# Substitutions in a minibinder directed at a HigA family antitoxin

The target was a HigA family addiction module antitoxin from an unclassified Caballeronia.

Target sequence: MQTHPARTPGTALKDLLEKNQLKQSEAAKKLEISEALLSLMIKDKARITTDMAVKIERVIGGSADQLVYPQLVADLAKAREAA

Starting binder sequence: SEANRKLKRAILDLLAYAEQLRAEARIYLAAKRAGVPVTGGVSYTVDEIADVVEAFEKYLPKFKRKANTAELKNLTAQFESVVNEIKALLEAIA

Predicted starting complex, target first:
Amino acid sequence: MQTHPARTPGTALKDLLEKNQLKQSEAAKKLEISEALLSLMIKDKARITTDMAVKIERVIGGSADQLVYPQLVADLAKAREAA
Amino acid sequence: SEANRKLKRAILDLLAYAEQLRAEARIYLAAKRAGVPVTGGVSYTVDEIADVVEAFEKYLPKFKRKANTAELKNLTAQFESVVNEIKALLEAIA
Repeated sequence: MQTHPARTPGTALKDLLEKNQLKQSEAAKKLEISEALLSLMIKDKARITTDMAVKIERVIGGSADQLVYPQLVADLAKAREAA
Repeated sequence: SEANRKLKRAILDLLAYAEQLRAEARIYLAAKRAGVPVTGGVSYTVDEIADVVEAFEKYLPKFKRKANTAELKNLTAQFESVVNEIKALLEAIA
């Protein structure tokens, strides 16, 4: 059975890099962003825009949907907690 | 040099991100002053903006330590100025 406990956009991105055997430095170079910004995305401290998600899909692989969907789930969870 | 090129890229990336957060904090403050809820134009909550500012503050001394050209020092100062503006905005929102 598949499970995704505590899946976030950042953990989804980290898993994608691991599956592709890419270090953060290599991924940052391919995406044409700094390692600092990539680190913030992986830590869920910078959101992954739809444009960036499509770029990640094109340049590295995986599915943009798999990065963007956890952001929606996380956003709903935060909204429910604030209510 | 390659180190300077990488540093410049990092400062520019975080400066652009900080400028986005400053714009969003201004939206929250304007809504608070008008007595209305924020309905759009933001991607981050106030608490998320505060959390990212904490991360920016960890990067700032690293940038100051490594910035060895006038250009890099100027970019670092711009980043620091925007971070300080966000902090002031968050205090006004609180």

All structures and binding outcomes described here were computational predictions, not measurements.

## Helices 1 and 2 and the intervening loop

Under the binder substitutions L14F and E48M, predicted affinity fell sharply relative to the starting sequence, which remained the working design. L14, in helix 1, had rested against target A36, and E48, in helix 2, had formed a salt bridge with target K78. The variant could not be placed reliably on the target. Phenylalanine may have been too bulky, and methionine cannot form a salt bridge, but the two effects were not separated.

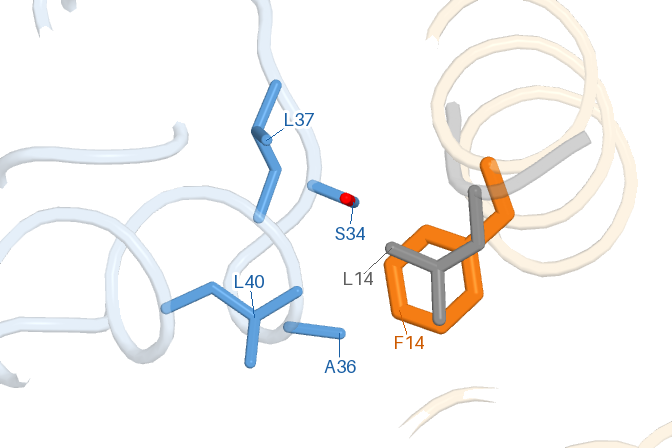
L14F near target S34, A36, L37 and L40, with the old side chain in gray, the new one in orange and target residues in blue. Each close-up shows one of several predicted models, with close polar atoms joined by dashes; some don't hold up in repeat predictions, and the text doesn't count them.

Carrying S43D and D51S, the binder was predicted to bind about as well as the working design. Loop residue S43 had only grazed target R47, whereas the aspartate lay against it and formed a salt bridge. In helix 2, a marginal contact between D51 and target K45 became a hydrogen bond from serine. These complementary contacts brought no net advantage, and the pair was not adopted.

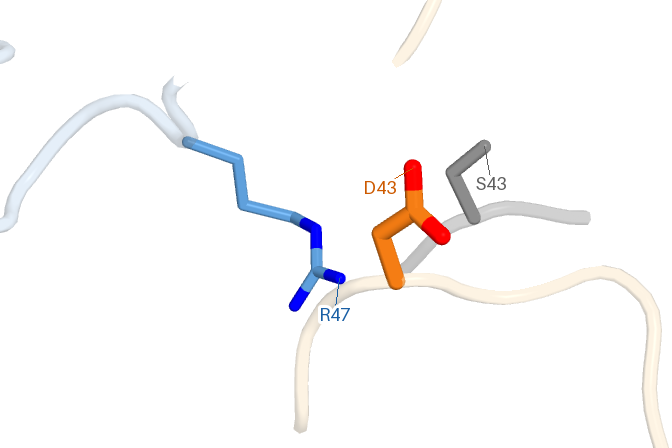
S43D beside target R47.

For R9V with D13G, the expected result was much weaker binding. In helix 1, R9 had hydrogen-bonded to the backbone of target E32 and lain along I33 and S34. D13 had hydrogen-bonded to both the side chain and backbone of target S34 while contacting L37. No dependable complex emerged, plausibly because neither replacement has a side chain capable of hydrogen bonding and glycine also tends to destabilize helices.

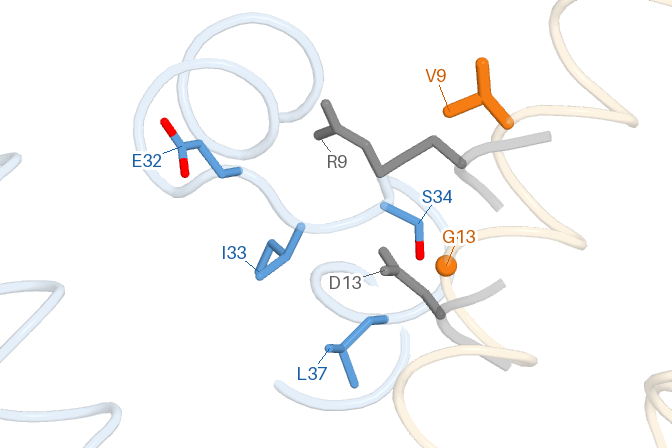
D13G and R9V with target E32, I33, S34 and L37.

Under E48D and D51G, modelled affinity dropped steeply. Aspartate preserved the charge at binder position 48 but made no persistent contact with the target, so the salt bridge to K78 was lost. G51 only brushed target K45, as D51 had. Aspartate is one methylene shorter than glutamate, which suggested that reach mattered as well as charge, although the glycine may also have weakened helix 2.

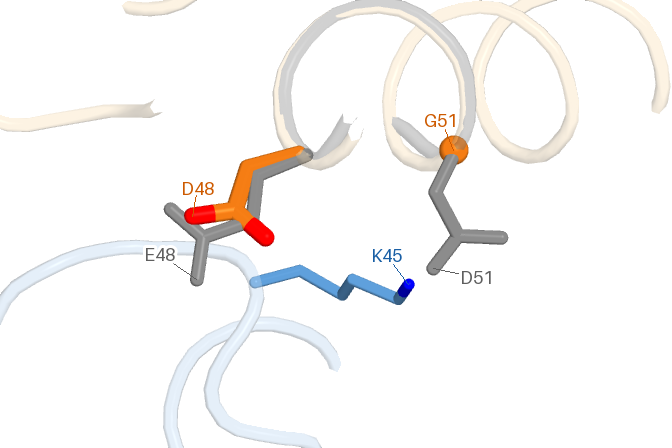
E48D and D51G with target K45, the earlier binder superimposed on the new pose.

With D13Y and E48Q, the binder was predicted to bind far less well than the working design, and its position on the target became uncertain. Tyrosine put a large ring where a short carboxylate had engaged target S34. Glutamine kept the length of E48 but not the charge that had paired with target K78. Either change could have accounted for the decline.

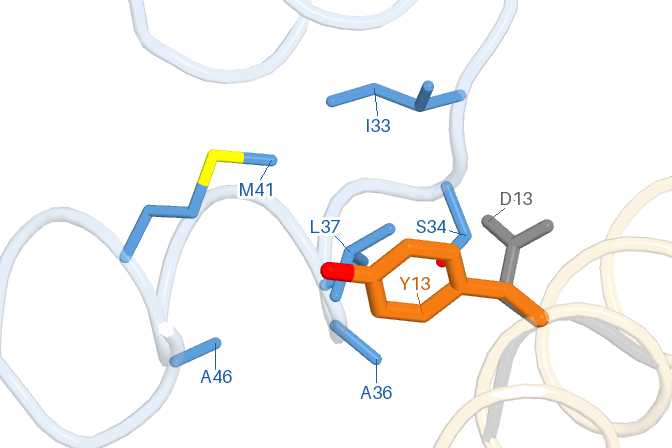
D13Y near target I33, S34, A36 and L37, with the variant superimposed on the earlier pose.

The prediction for S43N with Y44R was much poorer binding. Binder loop residue Y44 had lain against target R47 and hydrogen-bonded to its backbone, while S43 had made only slight contact there. The variant had no well-defined binding mode. An aromatic ring is a good partner for an arginine side chain, and a second arginine may instead have been repelled, though a contribution from N43 was not excluded.

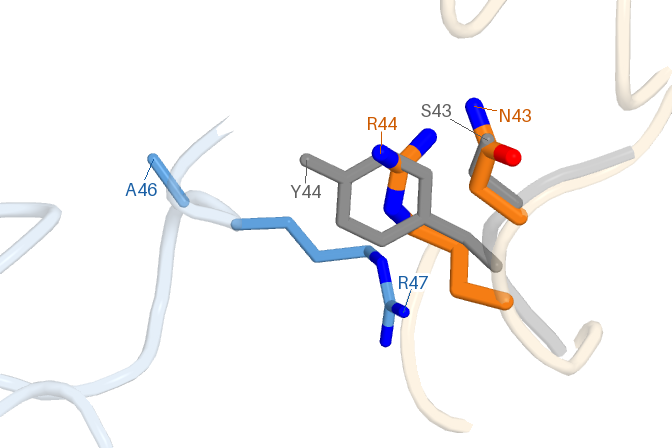
Y44R and S43N near target A46 and R47, with the variant superimposed on the earlier pose.

L14M and V52D together lowered computed affinity substantially, and the model did not settle on a reliable complex. Binder L14 had contacted target A36, and V52, in helix 2, had packed against target K45. Aspartate might seem a natural partner for lysine, but valine may have been using the nonpolar stem of that side chain, where a charge would be costly. Methionine, although hydrophobic, also lacks the branched shape of leucine.

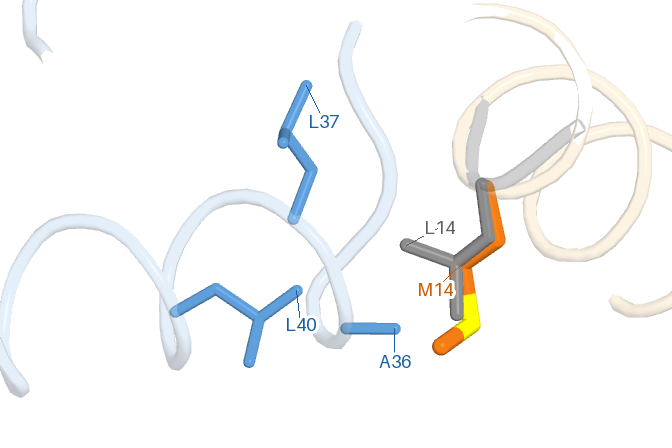
L14M near target A36, L37 and L40, with the variant superimposed on the earlier pose.

Carrying A10E and E48R, the binder was expected to bind far more weakly than the working design. A10, in helix 1, had sat just within reach of target S34 and A36, where there may have been little room for glutamate. E48R reversed the charge facing target K78, presumably exchanging attraction for repulsion. No trustworthy pose was available to distinguish these explanations.

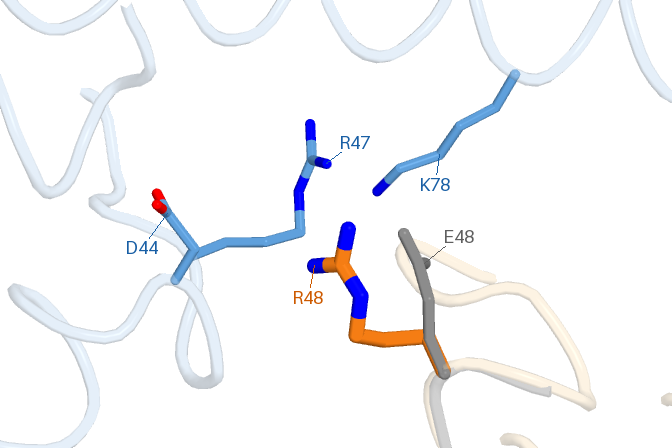
E48R near target D44, R47 and K78, with the variant superimposed on the earlier pose.

For L14Y with S43K, much weaker binding was again the prediction, with no consistent placement on the target. Tyrosine introduced bulk and a hydroxyl at the contact between binder L14 and target A36, and lysine added positive charge near target R47. Phenylalanine, methionine and tyrosine had now each appeared at position 14 in a poorly performing variant. This suggested a preference for leucine, although each had been accompanied by another substitution.

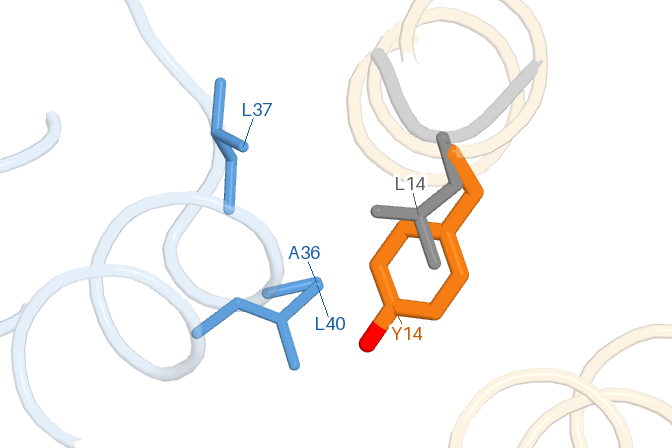
L14Y near target A36, L37 and L40, with the variant superimposed on the earlier pose.

Under E48R and Y59M, modelled affinity declined steeply and the bound orientation was unresolved. Besides reversing the charge opposite target K78, this variant removed the helix 2 ring that had packed on target A36. Because E48R had also fared badly with a different partner, it was the more likely shared cause, and little could be concluded about methionine at position 59.

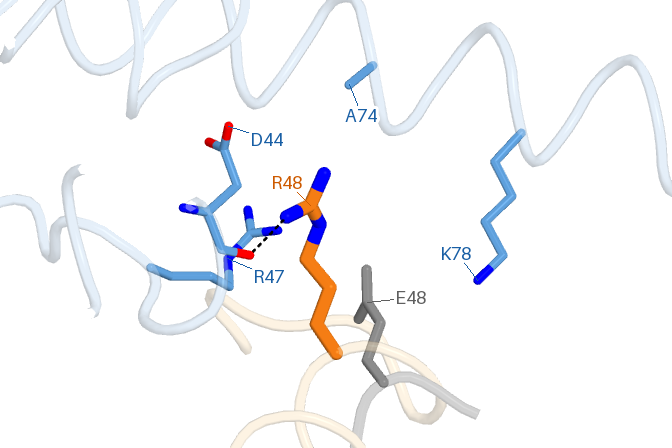
E48R with target D44, R47, A74 and K78.

With D13L and V52E, the binder was predicted to bind much less well than the working design and lacked a credible pose. Leucine could not reproduce the hydrogen bonds from D13 to target S34, and glutamate replaced the nonpolar contact between V52 and target K45. Neither acidic residue tried at position 52 had compensated for its partner substitution, despite the neighboring lysine.

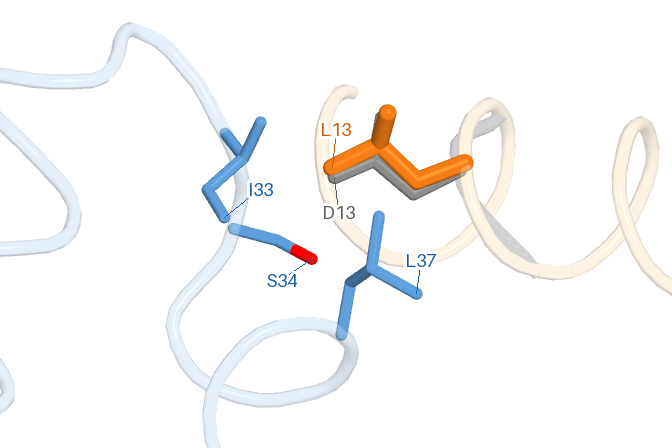
D13L near target I33, S34 and L37, with the variant superimposed on the earlier pose.

The expected effect of R9Q with Y44H was a large loss of binding. Glutamine is shorter than the arginine that had spanned target E32 to S34, and histidine is smaller than the tyrosine that had reached the backbone of target R47. Both can form hydrogen bonds, yet no reliable complex was obtained, suggesting that polarity alone was insufficient at one or both sites. The starting sequence was still the working design.

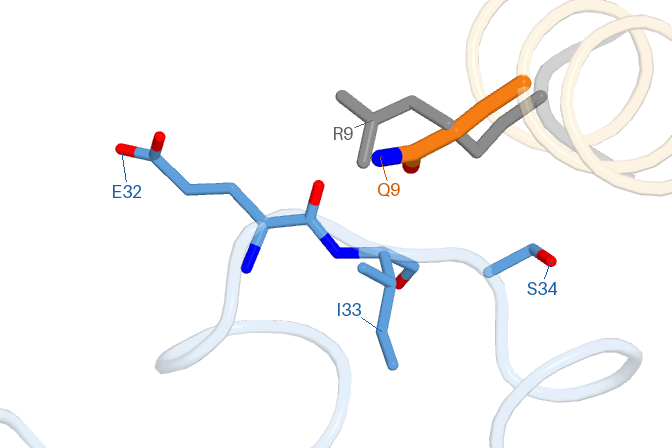
R9Q with target E32, I33 and S34.

## The periphery and the contact with target L40

Under P37R and A70P, predicted affinity rose, and the variant became the working design. Binder position 37 lay in a loop and position 70 in helix 3, and neither made lasting contact with the target before or after substitution. The contacts therefore did not explain the gain. Removing one proline and adding another could have altered the binder's backbone preferences, but this remained conjecture.

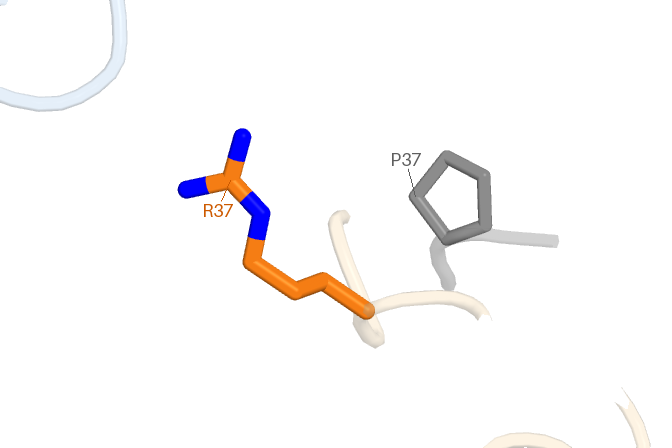
P37R, with no target residue close enough to be drawn.

Carrying F56L and E85Q, the binder was predicted to bind much like the new working design, and the pair was set aside. Both residues at position 56, in helix 2, only grazed target L40, and position 85, in helix 3, stayed clear of the interface. Elsewhere, binder R9 gained contact with target I33 and L14 with target L40. Binder Y17 came against target L37 but lost its packing on L40 and its hydrogen bond to the K45 backbone. These exchanges appeared to balance.

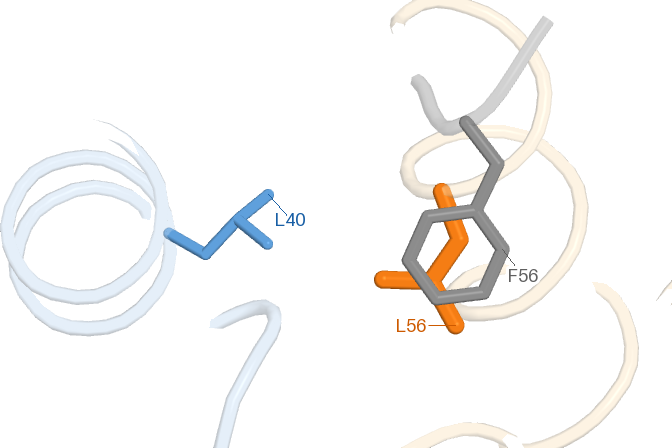
F56L beside target L40.

For Y17L with K73R, the prediction was stronger binding, and both substitutions were carried into the working design. Y17, in helix 1, had packed against target L40, K45 and A46 and hydrogen-bonded to the K45 backbone, whereas leucine only lightly touched L40 and A46. Position 73, in helix 3, remained away from the target, and binder R9 regained contact with target I33. A smaller, helix-favoring residue may have let helix 1 seat better, but the contacts did not clearly explain the gain, and K73R may have contributed.

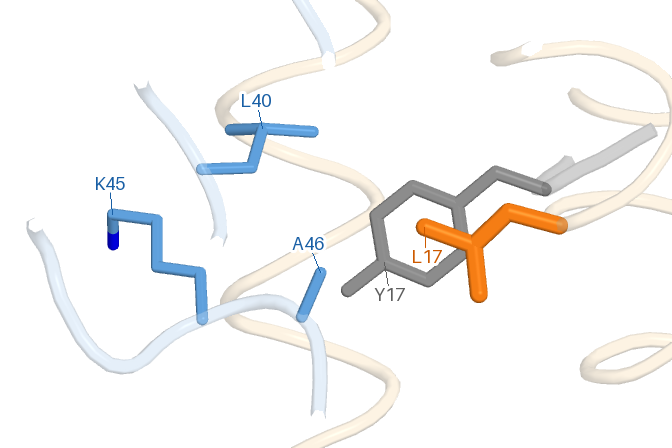
Y17L with target L40, K45 and A46.

Under N68S and S81K, computed affinity held roughly steady, and the working design was unchanged. Neither binder position 68, in a loop, nor position 81, in helix 3, engaged the target in either sequence. The result was consistent with polar exchanges being tolerated at these sites.

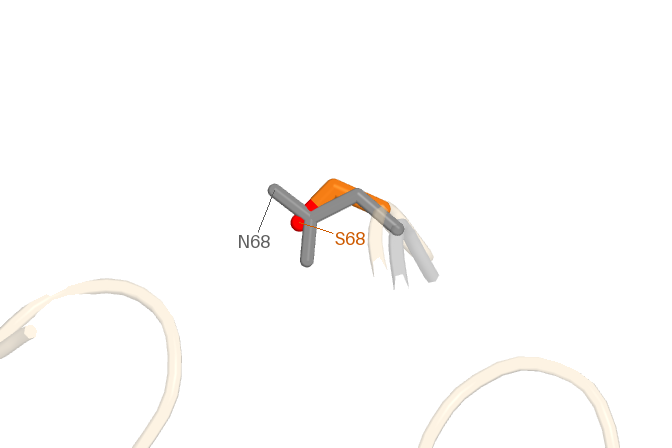
N68S, with no target residue close enough to be drawn.

## The faces opposite target A46, R47 and A36

With L17K and Y44F, the binder was expected to bind far more weakly than the working design. K17 packed against target L37 and A46, more closely than leucine had, and binder F56 gained contact with target L40. F44 rested on target A46 but had lost both the packing on R47 and the hydrogen bond to its backbone. The missing tyrosine hydroxyl was a plausible cause, as was a charge placed beside nonpolar target residues. The added packing did not offset the cost.

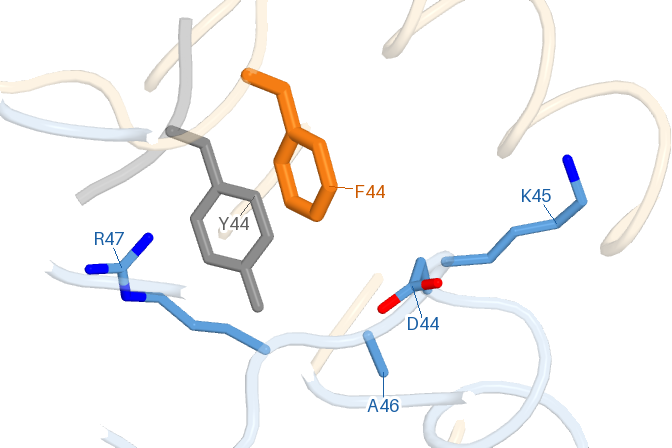
Y44F with target D44, K45, A46 and R47.

The predicted outcome for E48P with Y59V was much poorer binding, without a dependable pose. Proline removed the carboxylate that had paired with target K78 and may have distorted helix 2. Valine offered far less surface than the tyrosine that had covered target A36. As with Y59M, the accompanying change at position 48 obscured the role of position 59.

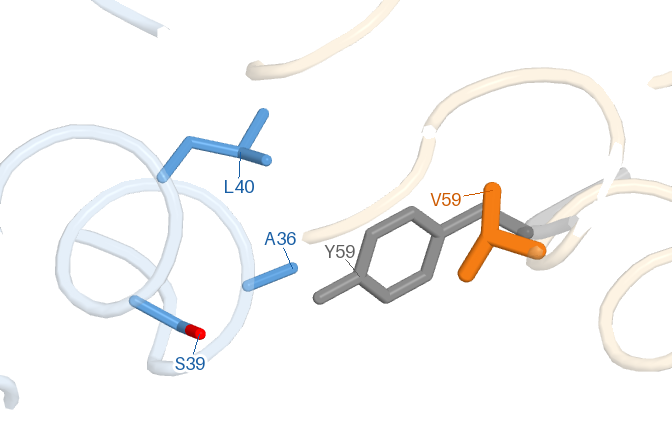
Y59V near target A36, S39 and L40.

Under S43A and N84E, modelled affinity was essentially unchanged, and the pair was not retained. Binder A43 lightly touched target R47, as serine had, and also brushed K78, while position 84, in helix 3, made no sustained contact. Together with the S43D variant, this suggested that the serine hydroxyl was dispensable.

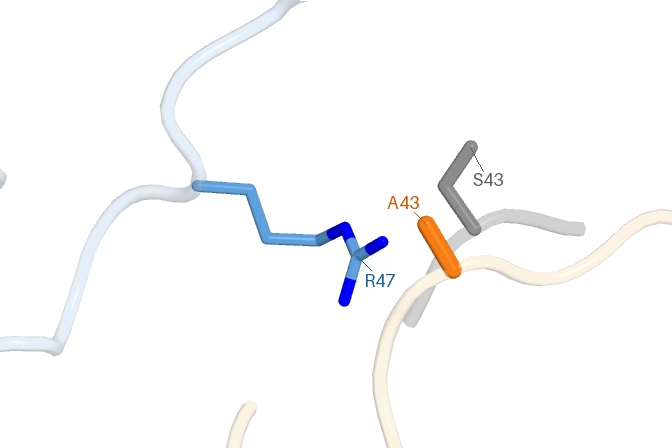
S43A beside target R47.

## The interface as a whole

The best design overall carried Y17L, P37R, A70P and K73R. It was predicted to bind far better than the starting sequence, and its interface was modelled with confidence.

Final binder sequence: SEANRKLKRAILDLLALAEQLRAEARIYLAAKRAGVRVTGGVSYTVDEIADVVEAFEKYLPKFKRKANTPELRNLTAQFESVVNEIKALLEAIA

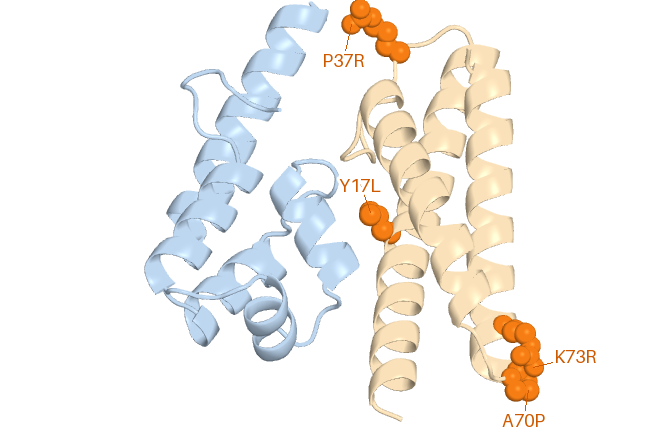
The whole final complex, with the target in pale blue, the binder in pale orange and side chains that differ from the start as orange spheres.

The predictions favored keeping the binder's principal contacts, although paired substitutions left every single-position preference an inference. In helix 1, these were a long arginine at position 9 along target E32, I33 and S34, a short aspartate at 13 hydrogen-bonding to target S34 and packing on L37, and leucine at 14 against target A36. In the loop, tyrosine at 44 supplied both a ring and a hydrogen bond to target R47. In helix 2, glutamate at 48 offered the charge and reach to pair with target K78, and a small nonpolar valine at 52 packed on target K45. Tyrosine at 59 covered target A36, though the evidence for needing it was weaker.

The predictions disfavored variants with a shortened, neutral or positive residue at binder position 48, an acid at 52, or any tested replacement at 9, 13, 14 or 44. Leucine was present at 17 in the best design, whereas lysine there accompanied a large predicted loss. Position 43 accepted alanine or aspartate, but its asparagine and lysine variants fared poorly alongside other changes. Additional contacts did not by themselves improve predicted binding, and the favored variants preserved the principal contacts while changing residues at the edge of the interface or beyond it.